User: The target is cytidine deaminase from Sphingomonadaceae.

Target sequence: MREVAGRVLIDAAREAAAHAHAPYSRFGVGAAVLLGDGRMVTGTNFENASYGLSLCAETVAIATANSQGHLRDIVAIGVVGGRLGKDRTISGSDLVTPCGRCRQIINEAADLGGQDIDIYCGAADGSAFAYYRASELLPHAFGPADLGIR

Starting minibinder sequence: QNKDDYTVDEVIEIFKKNGADTKTGLAFIFVQIARKYERKTLSDEDRKKLIEVLEEYSSNSYIQEIIKDL

Structure prediction before any mutation:
């Protein structure tokens, strides 16, 4: 049930990954954020020559959702990554999961929204799938409530 | 606005509002069906409603796969 349900989000994330700015790693990542009203917002990794300034696809997608007034309305996220070819398609069988920074960004959105977030991860070639709750990927997280924010 | 448990009627309404068997419409209804299936909160009436609505789009292979598990 979860794999079939996640495929639409993973496919949207895969399409977004064609626009990744990843010249340094040549590894493209796409993310698709599903909102409570059924809309989707996408993001890609956004690398910089100063590597510490690079942004992950999930962070870009969530920040974009926030810019549209929907930071508190995130229901689910699809994530997919792979080697970004010259034809702007991602390839490979590696399962991509959110990095530690993105787990913190996702957790803050979940806490502010008052609900857990479904996370659907896929391999670029469709050979692998994983489902997580955001609370599983970052248990005992530090969040807005710890600083008195709801 | 931060609704953790949508009714099947609300799920169908949002599905249709977002273009039904488009990426946007399908993403929401499939996520909600998967949540309800896992939580065991789908009544026989809810299953029948979902199948009836989704069968209008049964040429879509993802929809066919979801219907099989309902």
């Amino acid at each position: 049930m979860r794999e079939v349900a996640g495929r639409v989000l993973i496919d949207a994330a895969r399409e977004a990954a064609a626009h990744a700015h990843a010249p340094y790693s040549r590894f493209g990542v796409g993310a698709a954020v599903l909102l409570g009203d059924g809309r989707m917002v996408t993001g890609t990794n956004f690398e910089n020559a100063s590597y510490g300034l690079s942004l992950c696809a999930e962070t870009v997608a969530i920040a974009t959702a926030n810019s549209q007034g929907h930071l508190r309305d995130i229901v689910a996220i699809g994530v997919v990554g792979g080697r970004l070819g010259k034809d702007r398609t991602i390839s490979g069988s590696d399962l991509v999961t959110p990095c530690g920074r993105c787990r913190q960004i996702i957790n803050e959105a979940a806490d502010l929204g008052g609900q857990d977030i479904d996370i659907y991860c896929g391999a670029a070639d469709g050979s692998a799938f994983a489902y997580y709750r955001a609370s599983e990927l970052l248990p005992h997280a530090f969040g807005p409530a710890d600083l008195g924010i709801r | 606005q931060n609704k953790d448990d949508y009714t099947v009627d609300e799920v169908i309404e949002i599905f249709k509002k977002n273009g039904a068997d488009t990426k946007t419409g399908l993403a929401f209804i499939f996520v909600q069906i998967a949540r309800k299936y896992e939580r065991k909160t789908l009544s026989d009436e809810d299953r029948k409603k979902l199948i009836e609505v989704l069968e209008e789009y049964s040429s879509n292979s993802y929809i066919q796969e979801i219907i099989k598990d309902l």

Advisor: All structures and binding changes described here are computed predictions, not experimental observations.

User: Claim: the K23H/F30W candidate is a better binder than the starting sequence. Agree or disagree?

Advisor: Disagree; it is predicted to bind far worse. Both swaps sit in binder helix 2. H23 still touches target V8 but lacks lysine's salt bridge to target E15. W30 shifts from target A5 and V8 to M1, V4 and A5, while binder I66 loses target V4, possibly crowded out by the larger ring. The start remains the parent sequence, on which new swaps are made.

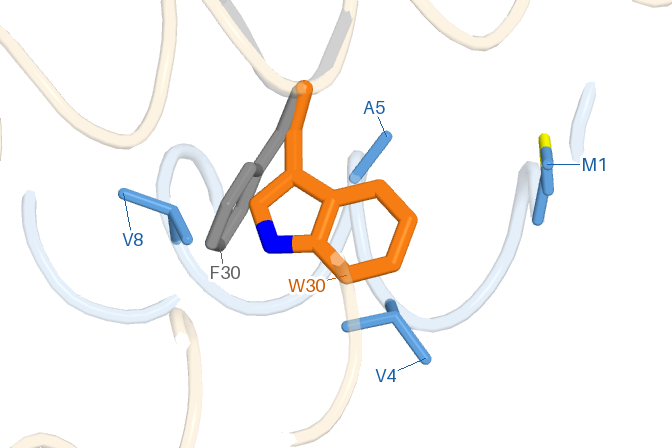
F30W, with the old side chain gray, the new one orange, and target M1, V4, A5 and V8 blue. Dashes in these pictures mark polar contacts in a single prediction; the text goes by what most predictions agree on, which may be fewer bonds.

User: Is N2P/K23Y a poorer binder than the parent sequence?

Advisor: No, it is predicted to be a better one. In the binder's opening loop, N2 touches target G113, whereas P2 rests against target D73, V75 and Q115, with a backbone hydrogen bond to Q115. Y23 trades the salt bridge to target E15 for a hydrogen bond and lies along target V8, D11, A12 and E15. Broader packing at either site could explain the gain. This candidate becomes the parent sequence.

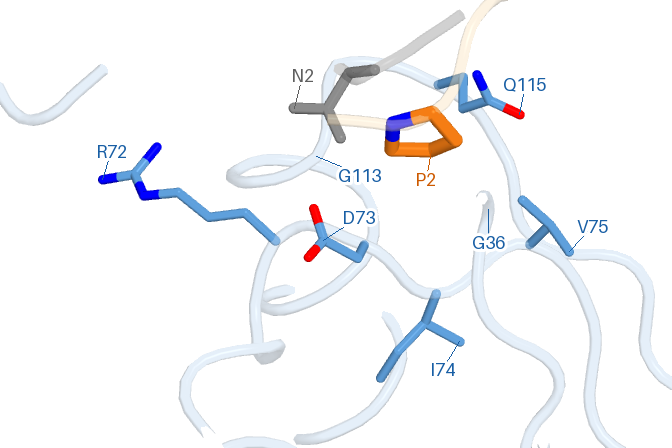
N2P beside target D73, V75, G113 and Q115.

User: What is the net effect of N18S/F28L on binding?

Advisor: A large predicted loss. N18, in binder helix 1, hydrogen-bonds to the target's D37 backbone and touches G38; the shorter serine makes no lasting contact. In helix 2, L28 keeps phenylalanine's contacts with target L34 and G38 but misses G36. Both swaps seem to loosen the hold on this turn of the target.

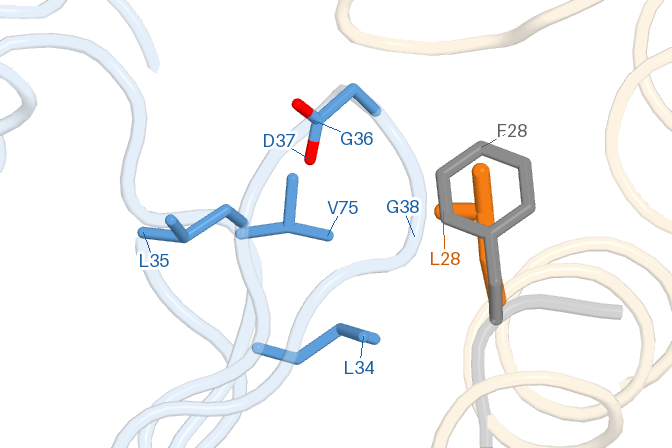
F28L beside target L34, G36 and G38.

User: If we make F30M/Y62E, do we lose affinity?

Advisor: Yes, predicted affinity falls sharply. M30 keeps target A5 but loses V8. Y62, in binder helix 4, covers target R7, V8 and D11 and hydrogen-bonds to D11. Glutamate instead forms a salt bridge with R7, but brings its negative charge near D11, which may offset that attraction.

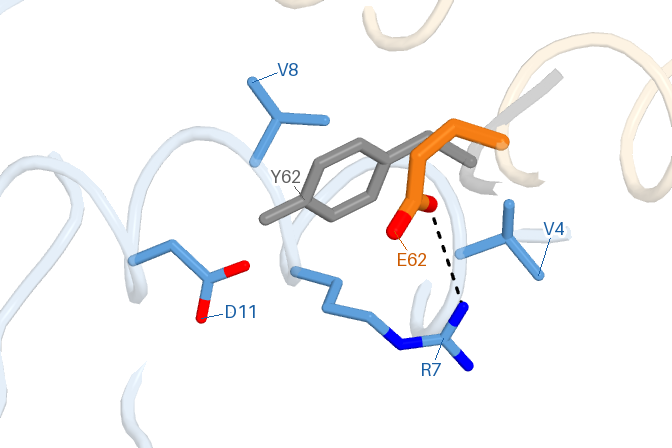
Y62E beside target V4, R7, V8 and D11.

User: True or false: Y23L/F28I would outperform the parent sequence.

Advisor: False, it is expected to underperform. L23 retains target V8 and A12 but gives up D11 and E15, having no hydroxyl to offer a hydrogen bond. I28, like leucine there, misses target G36. Hydrophobicity alone apparently does not replace the reach of these rings.

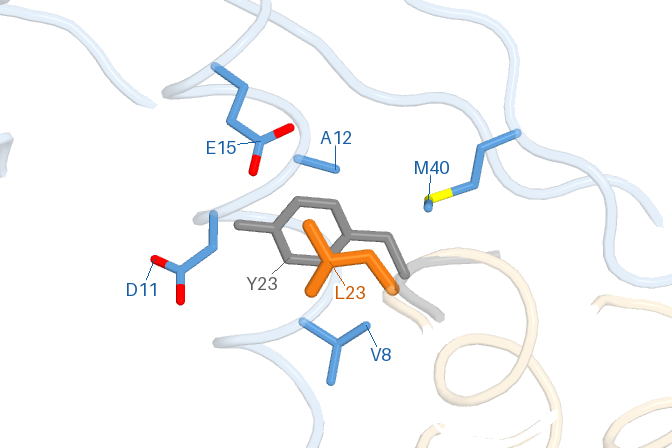
Y23L beside target V8, D11, A12 and E15.

User: Claim: D4E/R35L binds better than the parent sequence. Agree or disagree?

Advisor: Disagree; modelled binding is far worse. Binder loop position 4 only grazes target Q115 with either acid. R35, in helix 2, forms a salt bridge with target D118 and hydrogen bonds to target Q115 and the V75 backbone. Leucine loses all of these and just brushes target R2, making it the likelier cause.

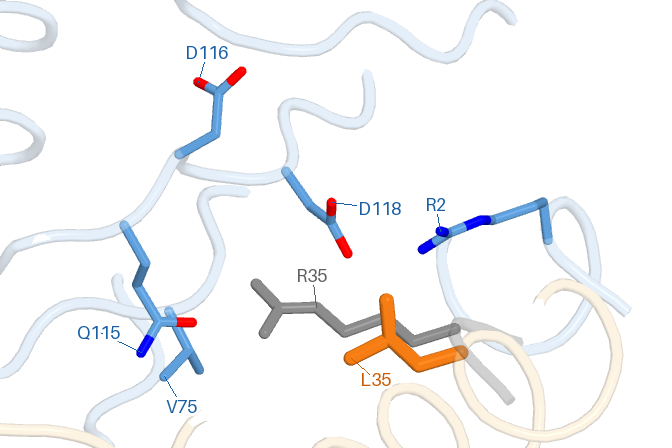
R35L beside target R2, V75, Q115 and D118.

User: Is the N18Y/I66M candidate a poorer binder than the parent sequence?

Advisor: Yes, it is predicted to be poorer. Y18 keeps the bond to the target's D37 backbone and adds contact with R39. M66, in helix 4, touches target M1 and V4 as isoleucine does. Elsewhere, binder F28 loses target G36, but other contacts appear, so the explanation is unclear.

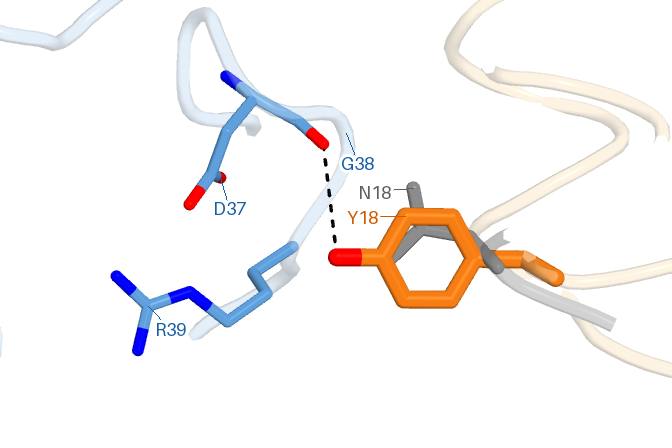
N18Y beside target D37, G38 and R39.

User: What is the net effect of altering the parent sequence with N18H/F30M?

Advisor: A net loss in computed binding. Histidine also preserves the bond to target D37 and reaches R39. M30 again loses target V8, suggesting that a flexible methionine covers this helix surface less well than a flat ring.

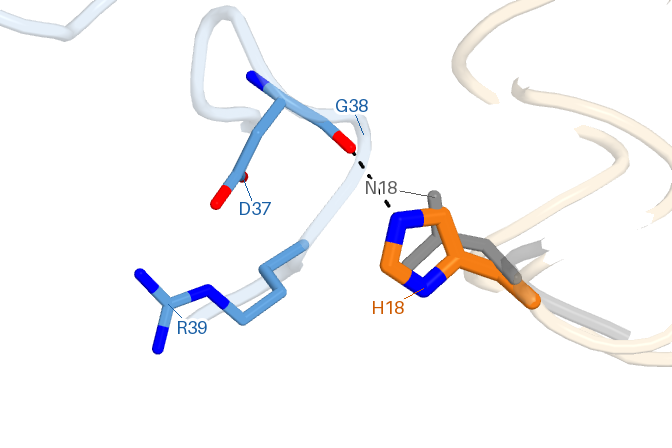
N18H beside target D37, G38 and R39.

User: Do we lose affinity with A34I/Y62T?

Advisor: Yes, the predicted drop is large. In helix 2, I34 adds target M1 and A5 to alanine's contact with R2, but binder I33 and I66 both lose M1. T62 only skims target V4, R7 and V8, without tyrosine's bond to D11. Crowding at 34, short reach at 62, or both may be responsible.

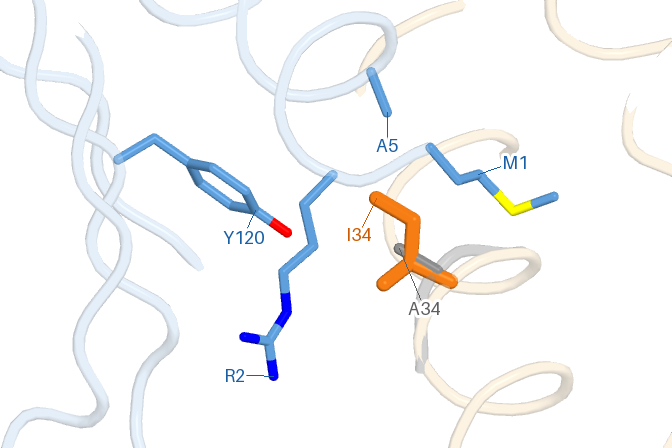
A34I beside target M1, R2, A5 and Y120.

User: True or false: D4K/F30W would outperform the parent sequence.

Advisor: False, it is predicted to underperform badly. In the parent sequence, D4 grazes target Q115 and F30 sits against target A5 and V8. This candidate cannot be placed reliably on the target, so its contacts are unknown. Tryptophan's bulk is again a suspect, though the charge reversal at 4 could contribute.

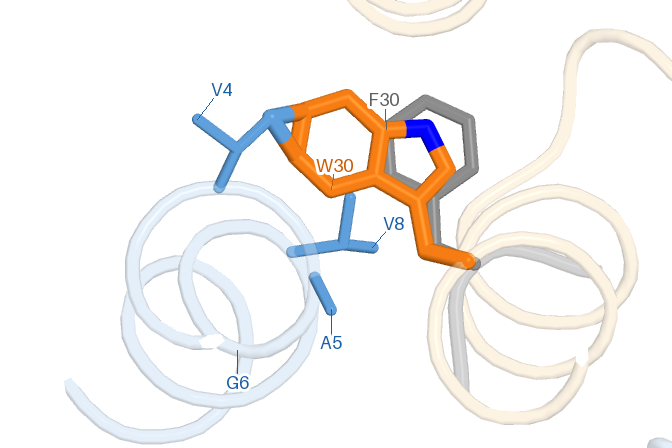
F30W with target V4, A5, G6 and V8.

User: Claim: L26F/E38F binds better than the parent sequence. Agree or disagree?

Advisor: Disagree; it is predicted to bind worse. Both swaps are in helix 2. F26, although larger than leucine, makes less contact with target V8. F38 lies against target M1 and R2 but sacrifices glutamate's salt bridge to R2, a loss the new packing may not repay.

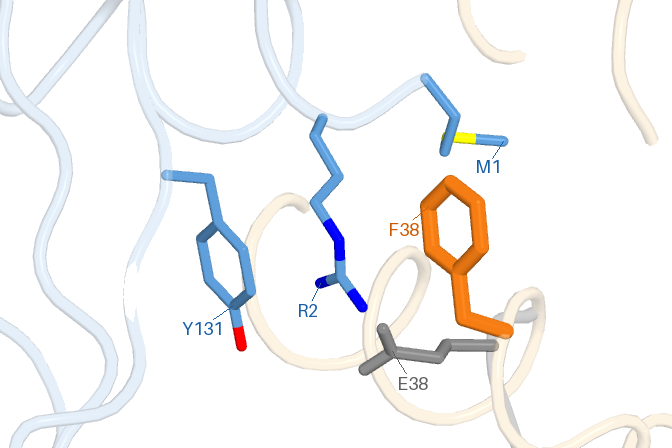
E38F beside target M1, R2 and Y131.

User: Is A27V/V31M a poorer binder than the parent sequence?

Advisor: Yes, far poorer by prediction. In helix 2 of the parent sequence, A27 meets target L9 and L34, and V31 meets target L34 and A76. The candidate has no trustworthy bound arrangement to inspect. Plausibly, this hydrophobic patch lacks room for one or both larger side chains.

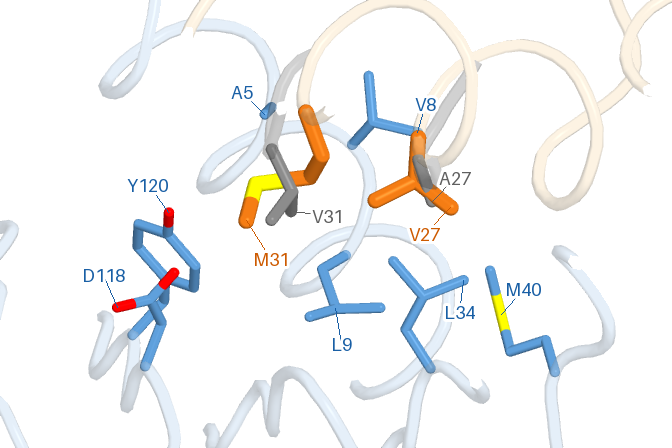
A27V/V31M with target V8, L9, L34, M40 and Y120.

User: What is the net effect of N18D/I33T?

Advisor: A large loss in predicted binding. T33, in helix 2, touches target M1 as isoleucine does. D18 loses the backbone bond to target D37 and the contact with G38. Aspartate lacks asparagine's hydrogen-bond donor and shares the charge of D37, which may explain the poor fit. Binder Q1 also loses its target contacts.

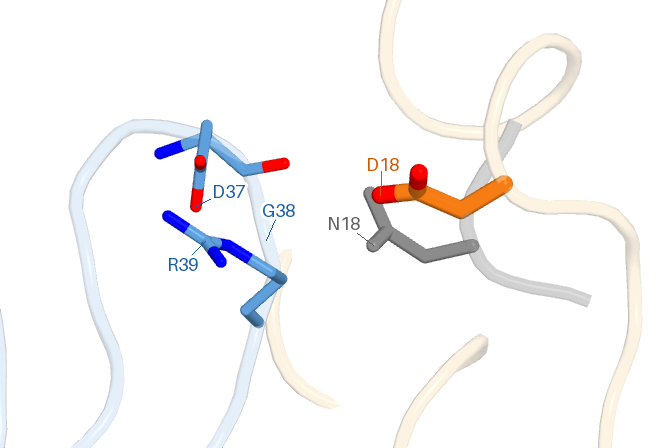
N18D beside target D37, G38 and R39.

User: If we make F28V/E65F, does affinity fall?

Advisor: Yes, computed affinity falls steeply. Before the swaps, F28 spans target L34, G36 and G38, while E65, in helix 4, lightly touches target V4 and R7. Afterward, the binder's placement is too uncertain to read. Valine may be too short, consistent with the other swaps at 28, but its effect is not isolated.

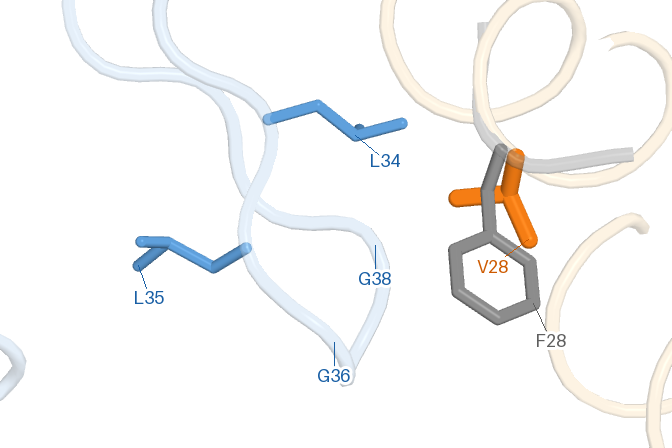
F28V with target L34, L35, G36 and G38.

User: True or false: N18A/I33V would outperform the parent sequence.

Advisor: False, it is expected to bind much more weakly. V33 retains target M1, and A18 retains target G38 but cannot bond to the D37 backbone. Candidates lacking that bond (serine, aspartate, alanine) fare worse than those keeping it (tyrosine, histidine), suggesting it matters, although each carries another swap.

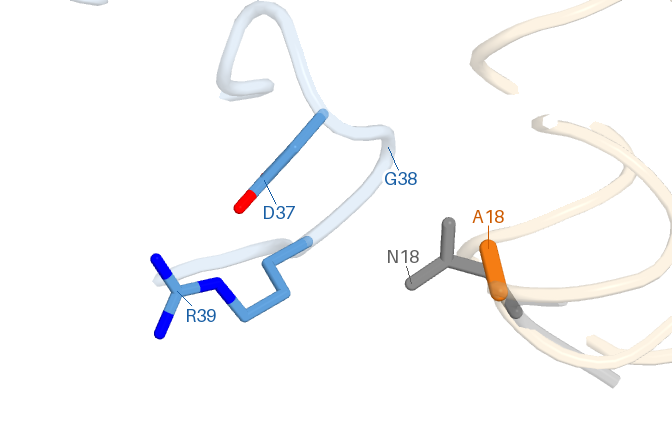
N18A beside target D37, G38 and R39.

User: Claim: F30Y/Y62H binds better than the parent sequence. Agree or disagree?

Advisor: Disagree; predicted binding is far worse. Y30 keeps target A5 and V8 and adds V4, but binder I66 loses target M1 and V4. H62 hardly reaches target R7 and D11 and loses the hydrogen bond. Keeping both positions aromatic is apparently not enough.

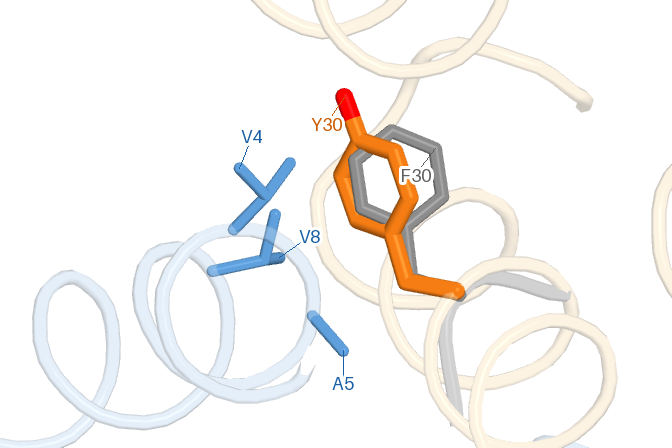
F30Y beside target V4, A5 and V8.

User: Is T24A/D69Q a poorer binder than the parent sequence?

Advisor: No, it is predicted to be better. In helix 2, A24 gives up threonine's contact with target R39 and lightly touches target L34, G38 and M40, while neighboring Y23 gains target M40 and loses V8. In helix 4, Q69 keeps aspartate's contact with target M1 and adds a hydrogen bond to its backbone. The longer amide, an easier fit at 24, or both may help. This candidate becomes the parent sequence.

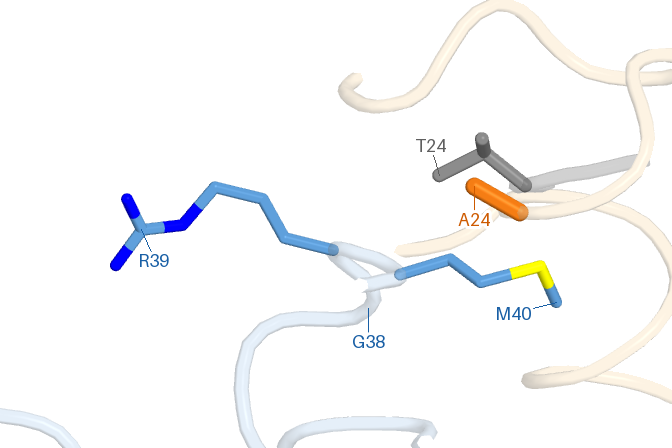
T24A beside target G38, R39 and M40.

User: What is the net effect of Y62V/Q69I?

Advisor: A net loss in modelled binding. V62 touches target V4 and R7 but loses V8 and the bond to D11. I69 touches target M1 and V4 without glutamine's bond to the M1 backbone. The added nonpolar contacts seem a poor exchange for those hydrogen bonds.

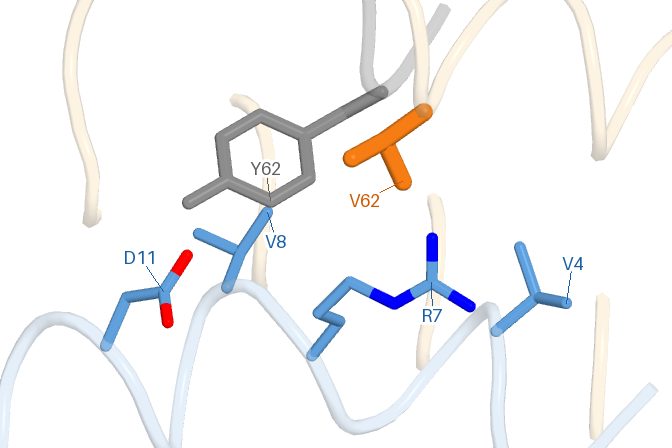
Y62V beside target V4, R7, V8 and D11.

User: If we make I66F/K68Q, do we lose affinity?

Advisor: No, predicted affinity stays about the same. In helix 4, F66 covers target M1 and V4 as isoleucine does, and neither residue at 68 engages the target consistently. The similar contacts fit a tie, and the parent sequence stays unchanged.

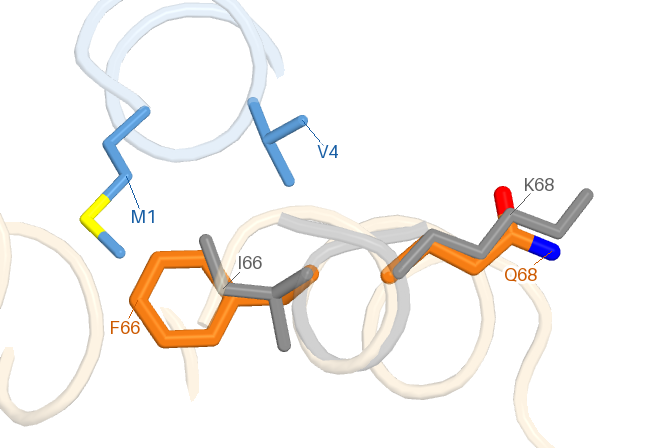
I66F/K68Q with target M1 and V4.

User: Which design is best overall?

Advisor: The one carrying N2P/K23Y/T24A/D69Q, which has a confidently modelled interface and is predicted to bind far better than the start.

Final sequence: QPKDDYTVDEVIEIFKKNGADTYAGLAFIFVQIARKYERKTLSDEDRKKLIEVLEEYSSNSYIQEIIKQL

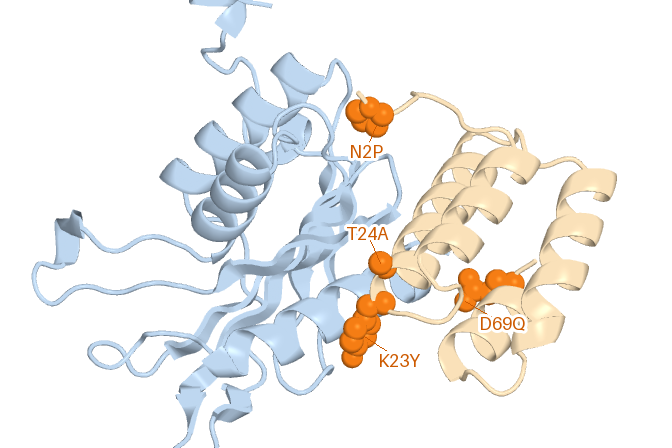
The final complex, with the target pale blue, the binder pale orange, and side chains that differ from the start as orange spheres.

User: What does this target want from a binder?

Advisor: The swaps come in pairs, so preferences at single positions are inferences. The predictions favor a closely fitted hydrophobic face on binder helix 2: small A27, V31 and A34, with F28 across target L34, G36 and G38, and L26 and F30 against the target's first helix.

Around that face, they favor polar groups that reach a partner: binder N18 to the target's D37 backbone, Y23 to target E15, R35 to target D118, E38 to target R2, Y62 to target D11, and Q69 to the target's M1 backbone. Proline at 2 and alanine at 24 accompany predicted gains, and position 66 appears to accept isoleucine or phenylalanine.

They argue against enlarging the small central residues, replacing either phenylalanine on helix 2, placing acids beside target D11 or D37, and trading hydrogen bonds or salt bridges for nonpolar contact alone.